Side-chain substitutions in a minibinder modelled against an ENTH domain-containing protein

A tryptophan on one of the target's helices marked one end of the binding site. From it, a largely nonpolar helical surface ran to a pair of histidines at the other end. The target was an ENTH domain-containing protein from Euteleostomi, and the binder was a 91-residue miniprotein. All structures here were computed, and each verdict on binding is a prediction from the modelled interface, not a measurement.

Target sequence: MSGQTLTDRIAAAQYQLTGSDMARAVCKATTHEVMAPKKKHLEYLVSATNTTNVNIPQMADTLFERATNASWVVVFKALVTTHHMCVHGNEAMTCLHSSDGTDDT

Starting binder sequence: SSNMTRRERLEVILKSAKENLAKAEPLLDKIFYRMLIAMIEAALKGEDSLVEMAEILEEGKKFLAPGSRLRRIAEDFIEFLNELIEEERNQ

Predicted structure:
Amino acid sequence: MSGQTLTDRIAAAQYQLTGSDMARAVCKATTHEVMAPKKKHLEYLVSATNTTNVNIPQMADTLFERATNASWVVVFKALVTTHHMCVHGNEAMTCLHSSDGTDDT
Amino acid sequence: SSNMTRRERLEVILKSAKENLAKAEPLLDKIFYRMLIAMIEAALKGEDSLVEMAEILEEGKKFLAPGSRLRRIAEDFIEFLNELIEEERNQ
Repeated sequence: MSGQTLTDRIAAAQYQLTGSDMARAVCKATTHEVMAPKKKHLEYLVSATNTTNVNIPQMADTLFERATNASWVVVFKALVTTHHMCVHGNEAMTCLHSSDGTDDT
Repeated sequence: SSNMTRRERLEVILKSAKENLAKAEPLLDKIFYRMLIAMIEAALKGEDSLVEMAEILEEGKKFLAPGSRLRRIAEDFIEFLNELIEEERNQ
């Protein structure tokens, strides 16, 4: 079903308990809406890296998948989200750009 | 402009962005160059407003650390977009 119903939203919320909720939060932070990622989605992703056994490599793969989108808005939001995670997320997320050699923090 | 058209300047930067993507290693760098490529391709198609694109970059750079490499590059790209916007208005 292409549209979202109440039952779709209930099923999606149940995915949050199985680890796929990280992928949903990445997708919600990187929508086609022409606006910056919503703060609530960024805060959820940061919390997930610090308070759960989240699969950090899978989160990085999901972010890269969003970055392959044809829409520059989605790709830009993936960039902002990735950088936010590198700055505020678990130490494992900061490794995603620490080898860059240009970040002097 | 008699030296280079808007399309020619966009195509030069697109080629550079693709070359940088091919040699980028950190995830963040890869995503950044893919963003530039996607923005340039949208500008070439004429489907999106350069003004709207620049405005979103202005808002989005707030999430990039002050003094970071990516923030400086984003600021440079905003300046480039503003040049194109001024040229569009003067045509």

In the starting model, the binder's second helix lay along the site. Binder L27, I31, F32 and M35 covered a surface that included target L63, F64, A67, F76, L79 and T82, while binder L28 reached target H83 and H97. The tryptophan, target W72, was met by binder A38 and M39 from the second helix and by M53 and I56 from the third, and it was hydrogen-bonded to binder D48. Binder R69 formed a salt bridge with target D100. Each variant was built on, and compared with, the best design so far, called the incumbent, which at first was the starting design.

With M53L in the binder, binding would probably be compromised. The methionine, in the third helix, had packed against target W72, whereas leucine only grazed the ring, and the salt bridge from binder R69 to target D100 also disappeared. Leucine is similarly nonpolar but shorter and branched, so it may have lacked the reach to follow the indole surface.

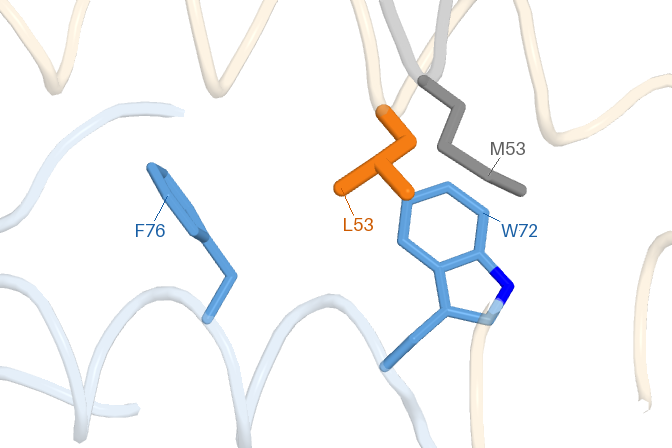
M53L beside target W72 and F76, with the old side chain in gray, the new one in orange and target residues in blue. These views use one predicted model apiece and draw its polar contacts as dashes; the text counts only contacts that most of the models share.

Following L57D, the binder was predicted to bind far more weakly. Binder L57, one turn further along the third helix, had rested on target F76, and with aspartate the model could not place the binder reliably. A carboxylate is costly to remove from water, and it plausibly disrupted the nonpolar contact, the binder's own helical packing, or both.

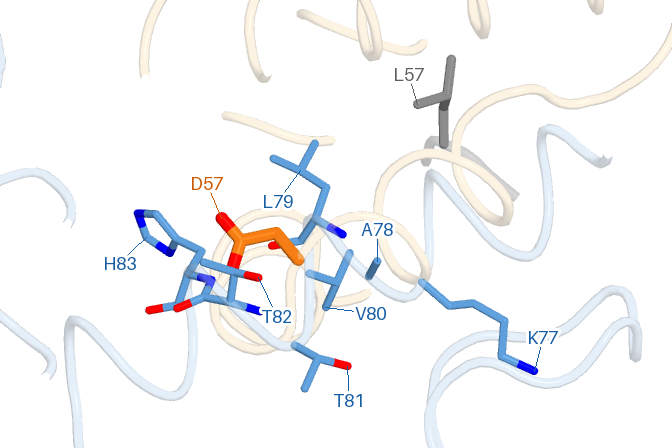
The L57D variant laid onto the earlier design's pose, near target L79, V80 and H83.

The L28Y variant's predicted binding fell short of the incumbent's. At the start of the second helix, binder L28 had packed against target L79, T82, H83 and H97. Tyrosine kept all but H97, reached target D100 and added a hydrogen bond to H83. The new bond brought no net benefit, perhaps because the bulky ring fitted poorly between the histidines.

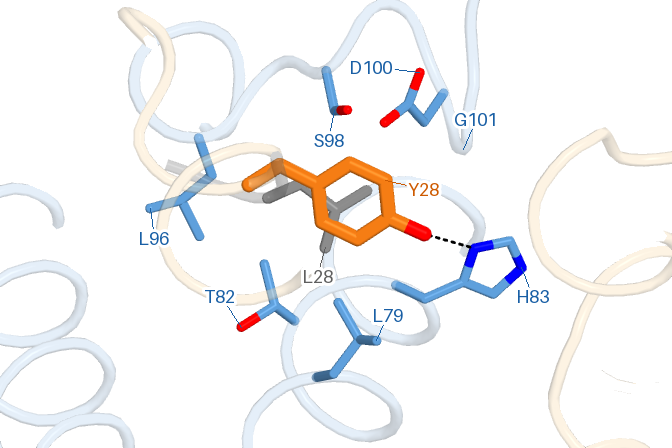
L28Y among target L79, T82, H83 and D100.

A42M weakened predicted binding. Binder A42, in the second helix, had only brushed target W72, and methionine made a full contact with it. Binder A65 also gained a backbone hydrogen bond to target H83, but the bond from binder D48 to W72 and the R69 salt bridge were lost. The larger side chain may have crowded a tryptophan that was already well surrounded.

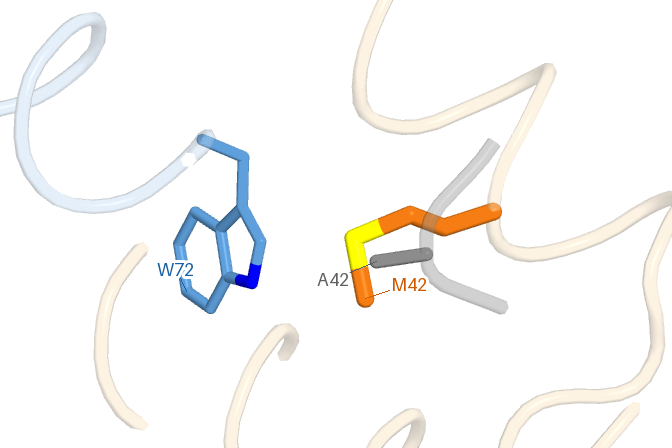
A42M next to target W72.

For variant R34E, predicted affinity was similar to that of the incumbent. Binder R34, midway along the second helix, had lain across target F64, A67 and T68, while glutamate made only glancing contact with target A67 and V75. Tolerance of a charge reversal suggested that neither the positive charge nor the full reach of arginine was essential.

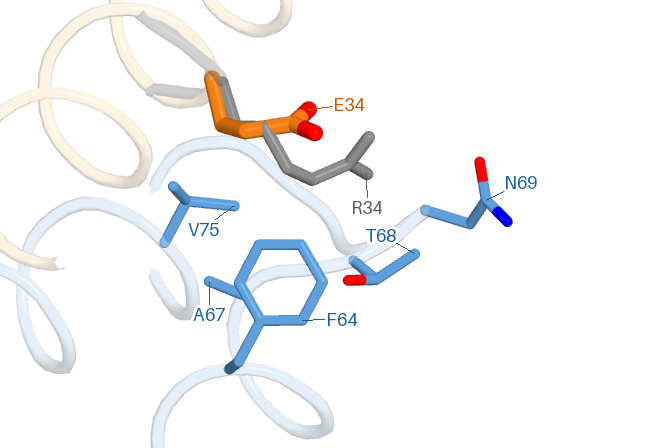
R34E near target F64, A67, T68 and V75.

For R34T, the prediction was worse binding. Threonine packed against target V75 in place of the arginine's partners, and binder L70 gained contact with target H83. However, binder L27, K30 and I31 lost their contacts with target T82, F64 and A78, respectively. Because glutamate had been tolerated, loss of charge was an unlikely cause. Threonine branches at its beta carbon and suits helices less well, so it may have disturbed the seating of this one.

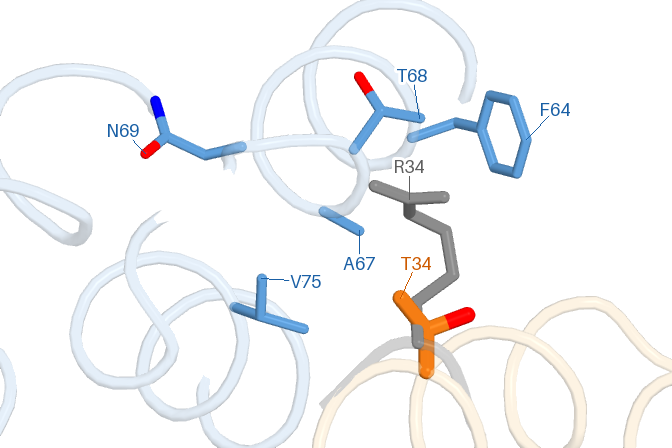
R34T near target F64, A67, T68 and V75.

Had M53H been adopted, binding would probably have suffered. Histidine still packed against target W72, as the binder's methionine had, and added a hydrogen bond to it, while binder L70 picked up target H83. These contacts did not explain the decline. Taken with M53L, the result suggested that a long, flexible, nonpolar chain fitted the tryptophan better than either a branched chain or a polar ring.

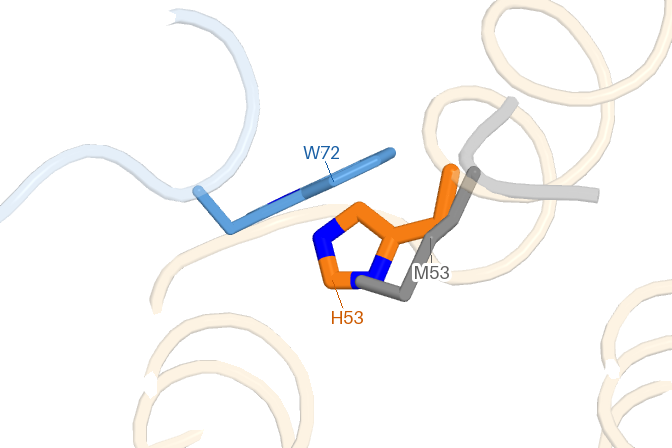
M53H against target W72.

After P26A, the binder was expected to bind about as strongly as before. Binder P26, in the loop leading into the second helix, had packed against target H97, which alanine scarcely reached. The R69 salt bridge was lost as well, so neither interaction appeared to contribute much.

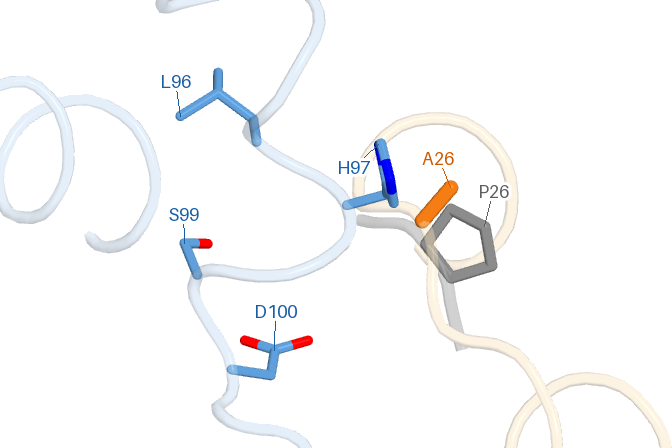
P26A beside target L96 and H97.

The P26T+I31V variant underperformed the incumbent in predicted binding. Threonine kept the proline's contact with target H97 and added S98. Binder I31 had sat centrally among target L63, A67, A78, L79 and T82, and valine, shorter by one carbon, no longer reached L63 or T82. The R69 salt bridge was again absent. An underfilled nonpolar pocket was a plausible cause, particularly as position 26 had accepted alanine, but neither substitution was tested alone.

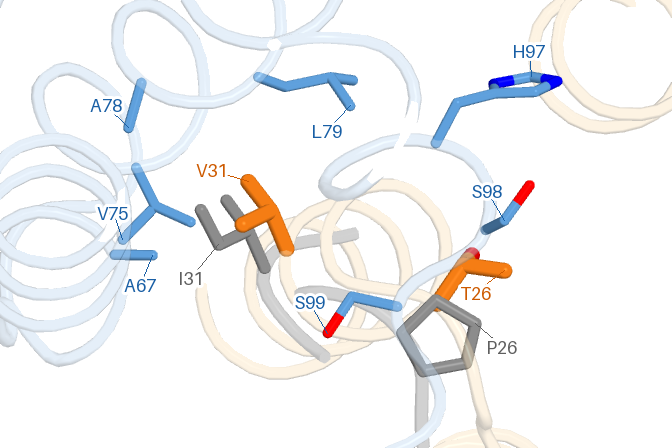
P26T+I31V with target A67, A78, L79, H97 and S98.

D29Y+S68A left predicted binding essentially unchanged. Neither binder position 29, in the second helix, nor position 68, in a loop, touched the target consistently before or after substitution. The R69 salt bridge to target D100 was lost without evident cost, another indication that it was dispensable.

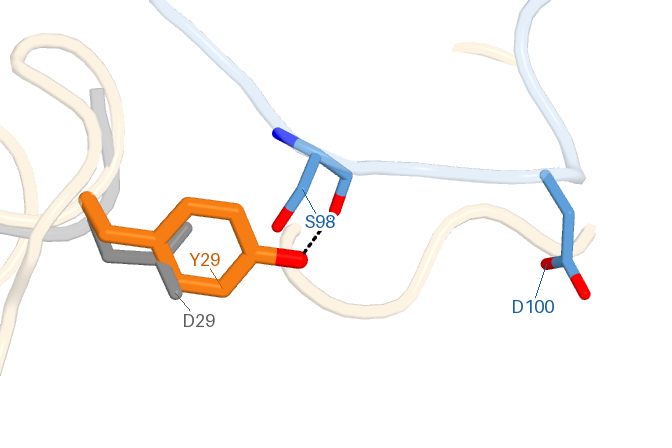
D29Y near target S98 and D100.

Variant F63A had a computed affinity close to the incumbent's. Binder F63, at the end of the third helix, had packed against target A36 and V80 and made a backbone hydrogen bond to target H83. Alanine gave up A36 and V80 but kept the bond and packed against H83 itself. The aromatic ring therefore seemed to add little, and the backbone interaction did not depend on it.

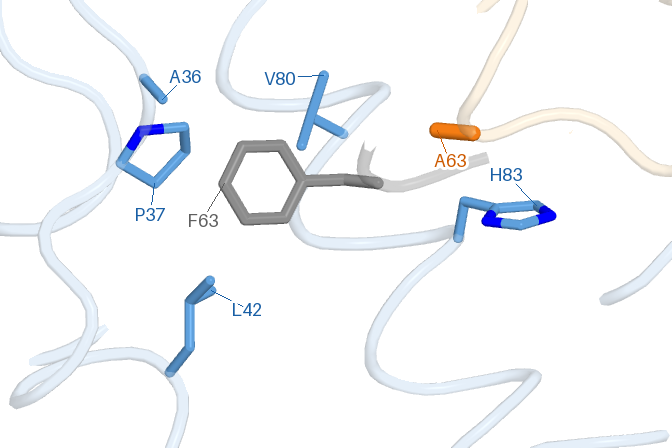
F63A near target A36, V80 and H83.

For P26K, the model called no real difference in binding. Lysine retained the binder proline's contact with target H97 and extended to target S98. A long, charged side chain was probably easy to accommodate because this loop lay at the rim of the site, where the charge could remain in water.

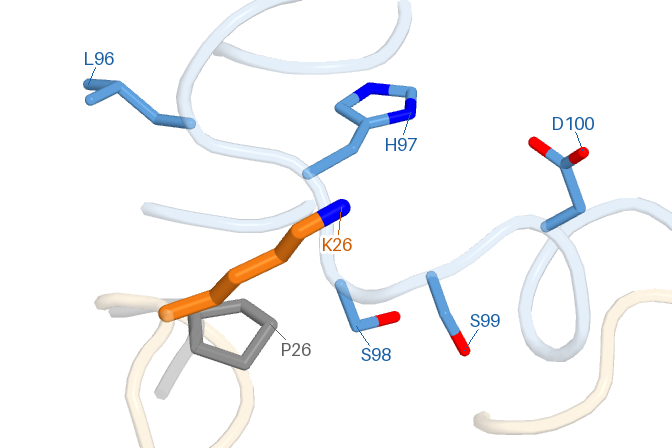
P26K beside target H97, S98 and D100.

If P26G were introduced, binding would probably be little affected. Glycine made only marginal contact with target L96 and H97, in place of the proline's packing on H97. With alanine, lysine and glycine all tolerated, binder position 26 appeared to need neither a particular side chain nor the rigidity of proline.

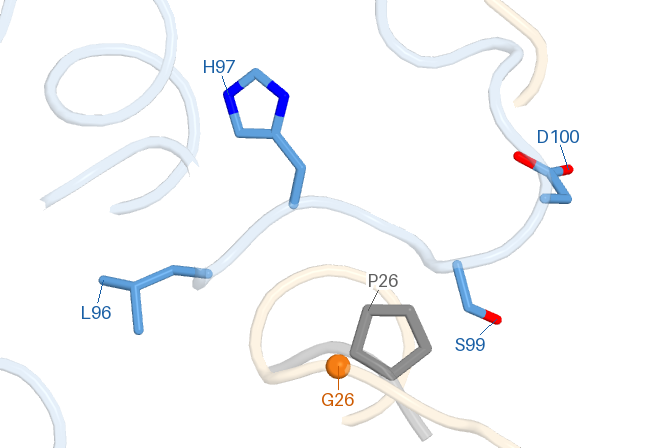
P26G beside target L96 and H97.

Following L28N, modelled binding was weaker. Asparagine kept contact with target H97, and its backbone formed a hydrogen bond with that of target L96, but the leucine's packing against target L79, T82 and H83 was gone. This short polar side chain apparently surrendered the nonpolar contacts without reaching far enough to replace them with hydrogen bonds of its own.

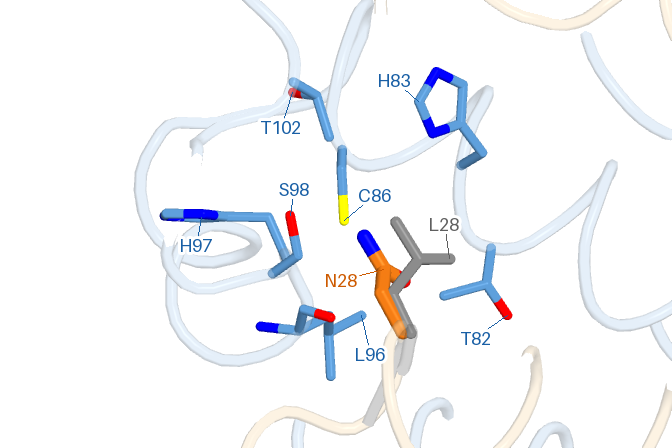
L28N among target T82, H83, L96 and H97.

The I56V variant outperformed the incumbent in predicted binding. In the third helix, binder I56 had packed against target V34, W72 and F76, and valine kept these and added target M35. Binder L64 gained contact with target V80, and binder A65 a backbone hydrogen bond to target H83. Meanwhile, binder L27 lost target T82, binder R34 lost target A67, and the R69 salt bridge broke. Such scattered changes suggested that the smaller side chain let the binder settle into a slightly different position. I56V was carried forward, and this variant became the incumbent.

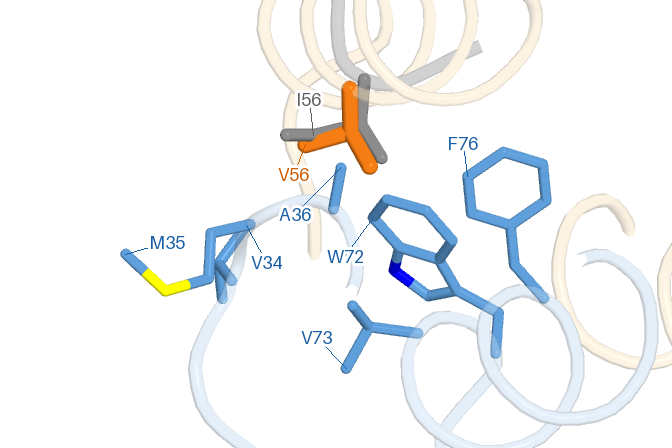
I56V among target V34, M35, W72 and F76.

L28E, made on the I56V background, strengthened predicted binding. Glutamate gave up the leucine's packing against target L79 and T82, but it hydrogen-bonded to target H83 and H97 and to the backbone of S98, and packed against those residues too. Its own backbone bonded to that of target L96. Nearby, binder P26 packed against target H97 and S98, and binder L27 reached target L63. Further off, binder V56 lost target V34 and M35, and binder F63 lost a contact with target L42. Longer than asparagine and slimmer than tyrosine, glutamate seemed to have the reach and the acceptor groups to bridge the histidines, although those other substitutions had been tested without I56V. The incumbent now carried I56V+L28E.

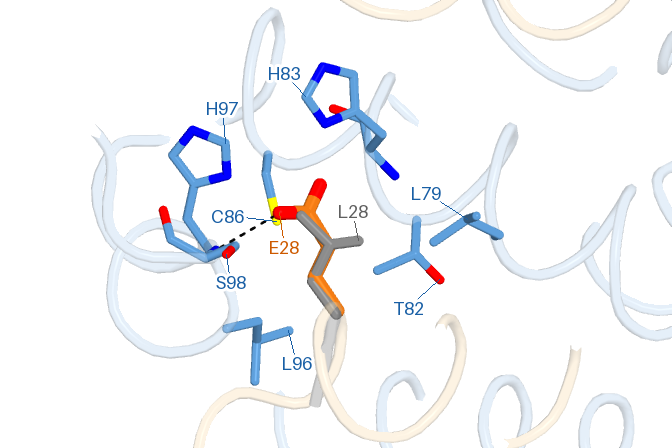
L28E among target H83, L96, H97 and S98.

For variant I40S, predicted affinity was far lower than the incumbent's. Binder I40, in the second helix, had made no sustained contact with the target, yet with serine the model found no dependable arrangement of the complex. Lost interface contacts could not account for this. The isoleucine may instead have supported the binder's own core, which a small polar residue would leave poorly packed.

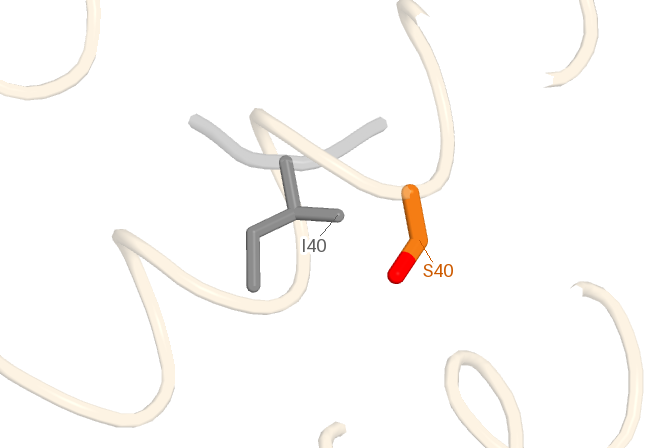
The I40S variant laid onto the earlier design's pose, with no target residue close enough to be drawn.

For L64Q+A65L, the prediction was better binding. Both positions lay in the loop after the binder's third helix. Binder L64 had packed against target H83, which glutamine only skimmed, and the backbone hydrogen bond from binder A65 to H83 was absent with leucine. Elsewhere, binder E52 gained packing against target W72, while binder D48 lost its hydrogen bond to that residue and binder L70 lost contact with target S98. The contacts offered no clear explanation for the gain, and neither substitution could be credited separately. Both were carried forward.

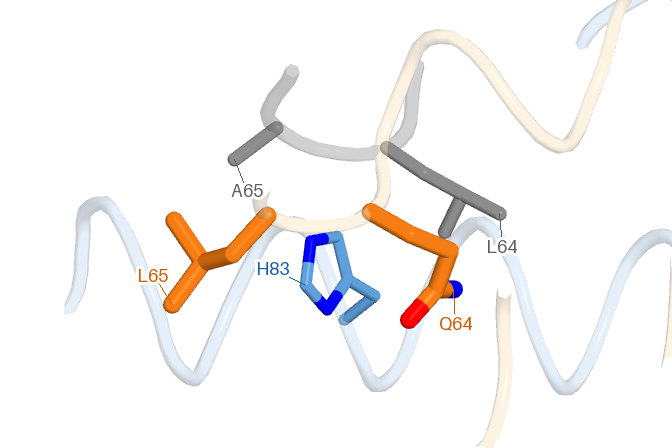
L64Q+A65L next to target H83.

The best design overall was therefore L28E+I56V+L64Q+A65L. It was predicted to bind far better than the starting design, and its interface was modelled with confidence.

Final binder sequence: SSNMTRRERLEVILKSAKENLAKAEPLEDKIFYRMLIAMIEAALKGEDSLVEMAEVLEEGKKFQLPGSRLRRIAEDFIEFLNELIEEERNQ

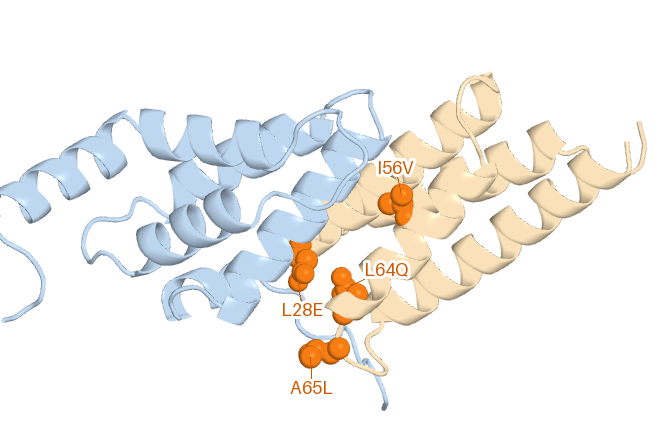
The whole final complex, with the target in pale blue, the binder in pale orange and the side chains that differ from the start as orange spheres.

Taken together, the predictions favored a nonpolar helical face with a polar anchor at one end. In the final model, binder L27, I31, F32 and M35 covered the surface around target L63, F64, F76, L79 and T82. Of these, only I31 was varied, and its shortening accompanied weaker predicted binding in a double variant. Around target W72 and F76, fit seemed to matter more than bulk: the model preferred methionine at binder position 53, valine at 56 and alanine at 42. Toward target H83, H97 and S98, it preferred glutamate at binder position 28, presumably as a long hydrogen-bond acceptor. It also favored glutamine at binder position 64 with leucine at 65, as a pair.

Binder positions 26 and 63 were permissive for the residues tried, position 34 accepted either charge, and the salt bridge to target D100 appeared unnecessary. The predictions argued against tyrosine or asparagine at binder position 28, threonine at 34, methionine at 42, and leucine or histidine at 53. They argued most strongly against replacing binder L57 or I40 with a small charged or polar residue, even though I40 lay away from the target.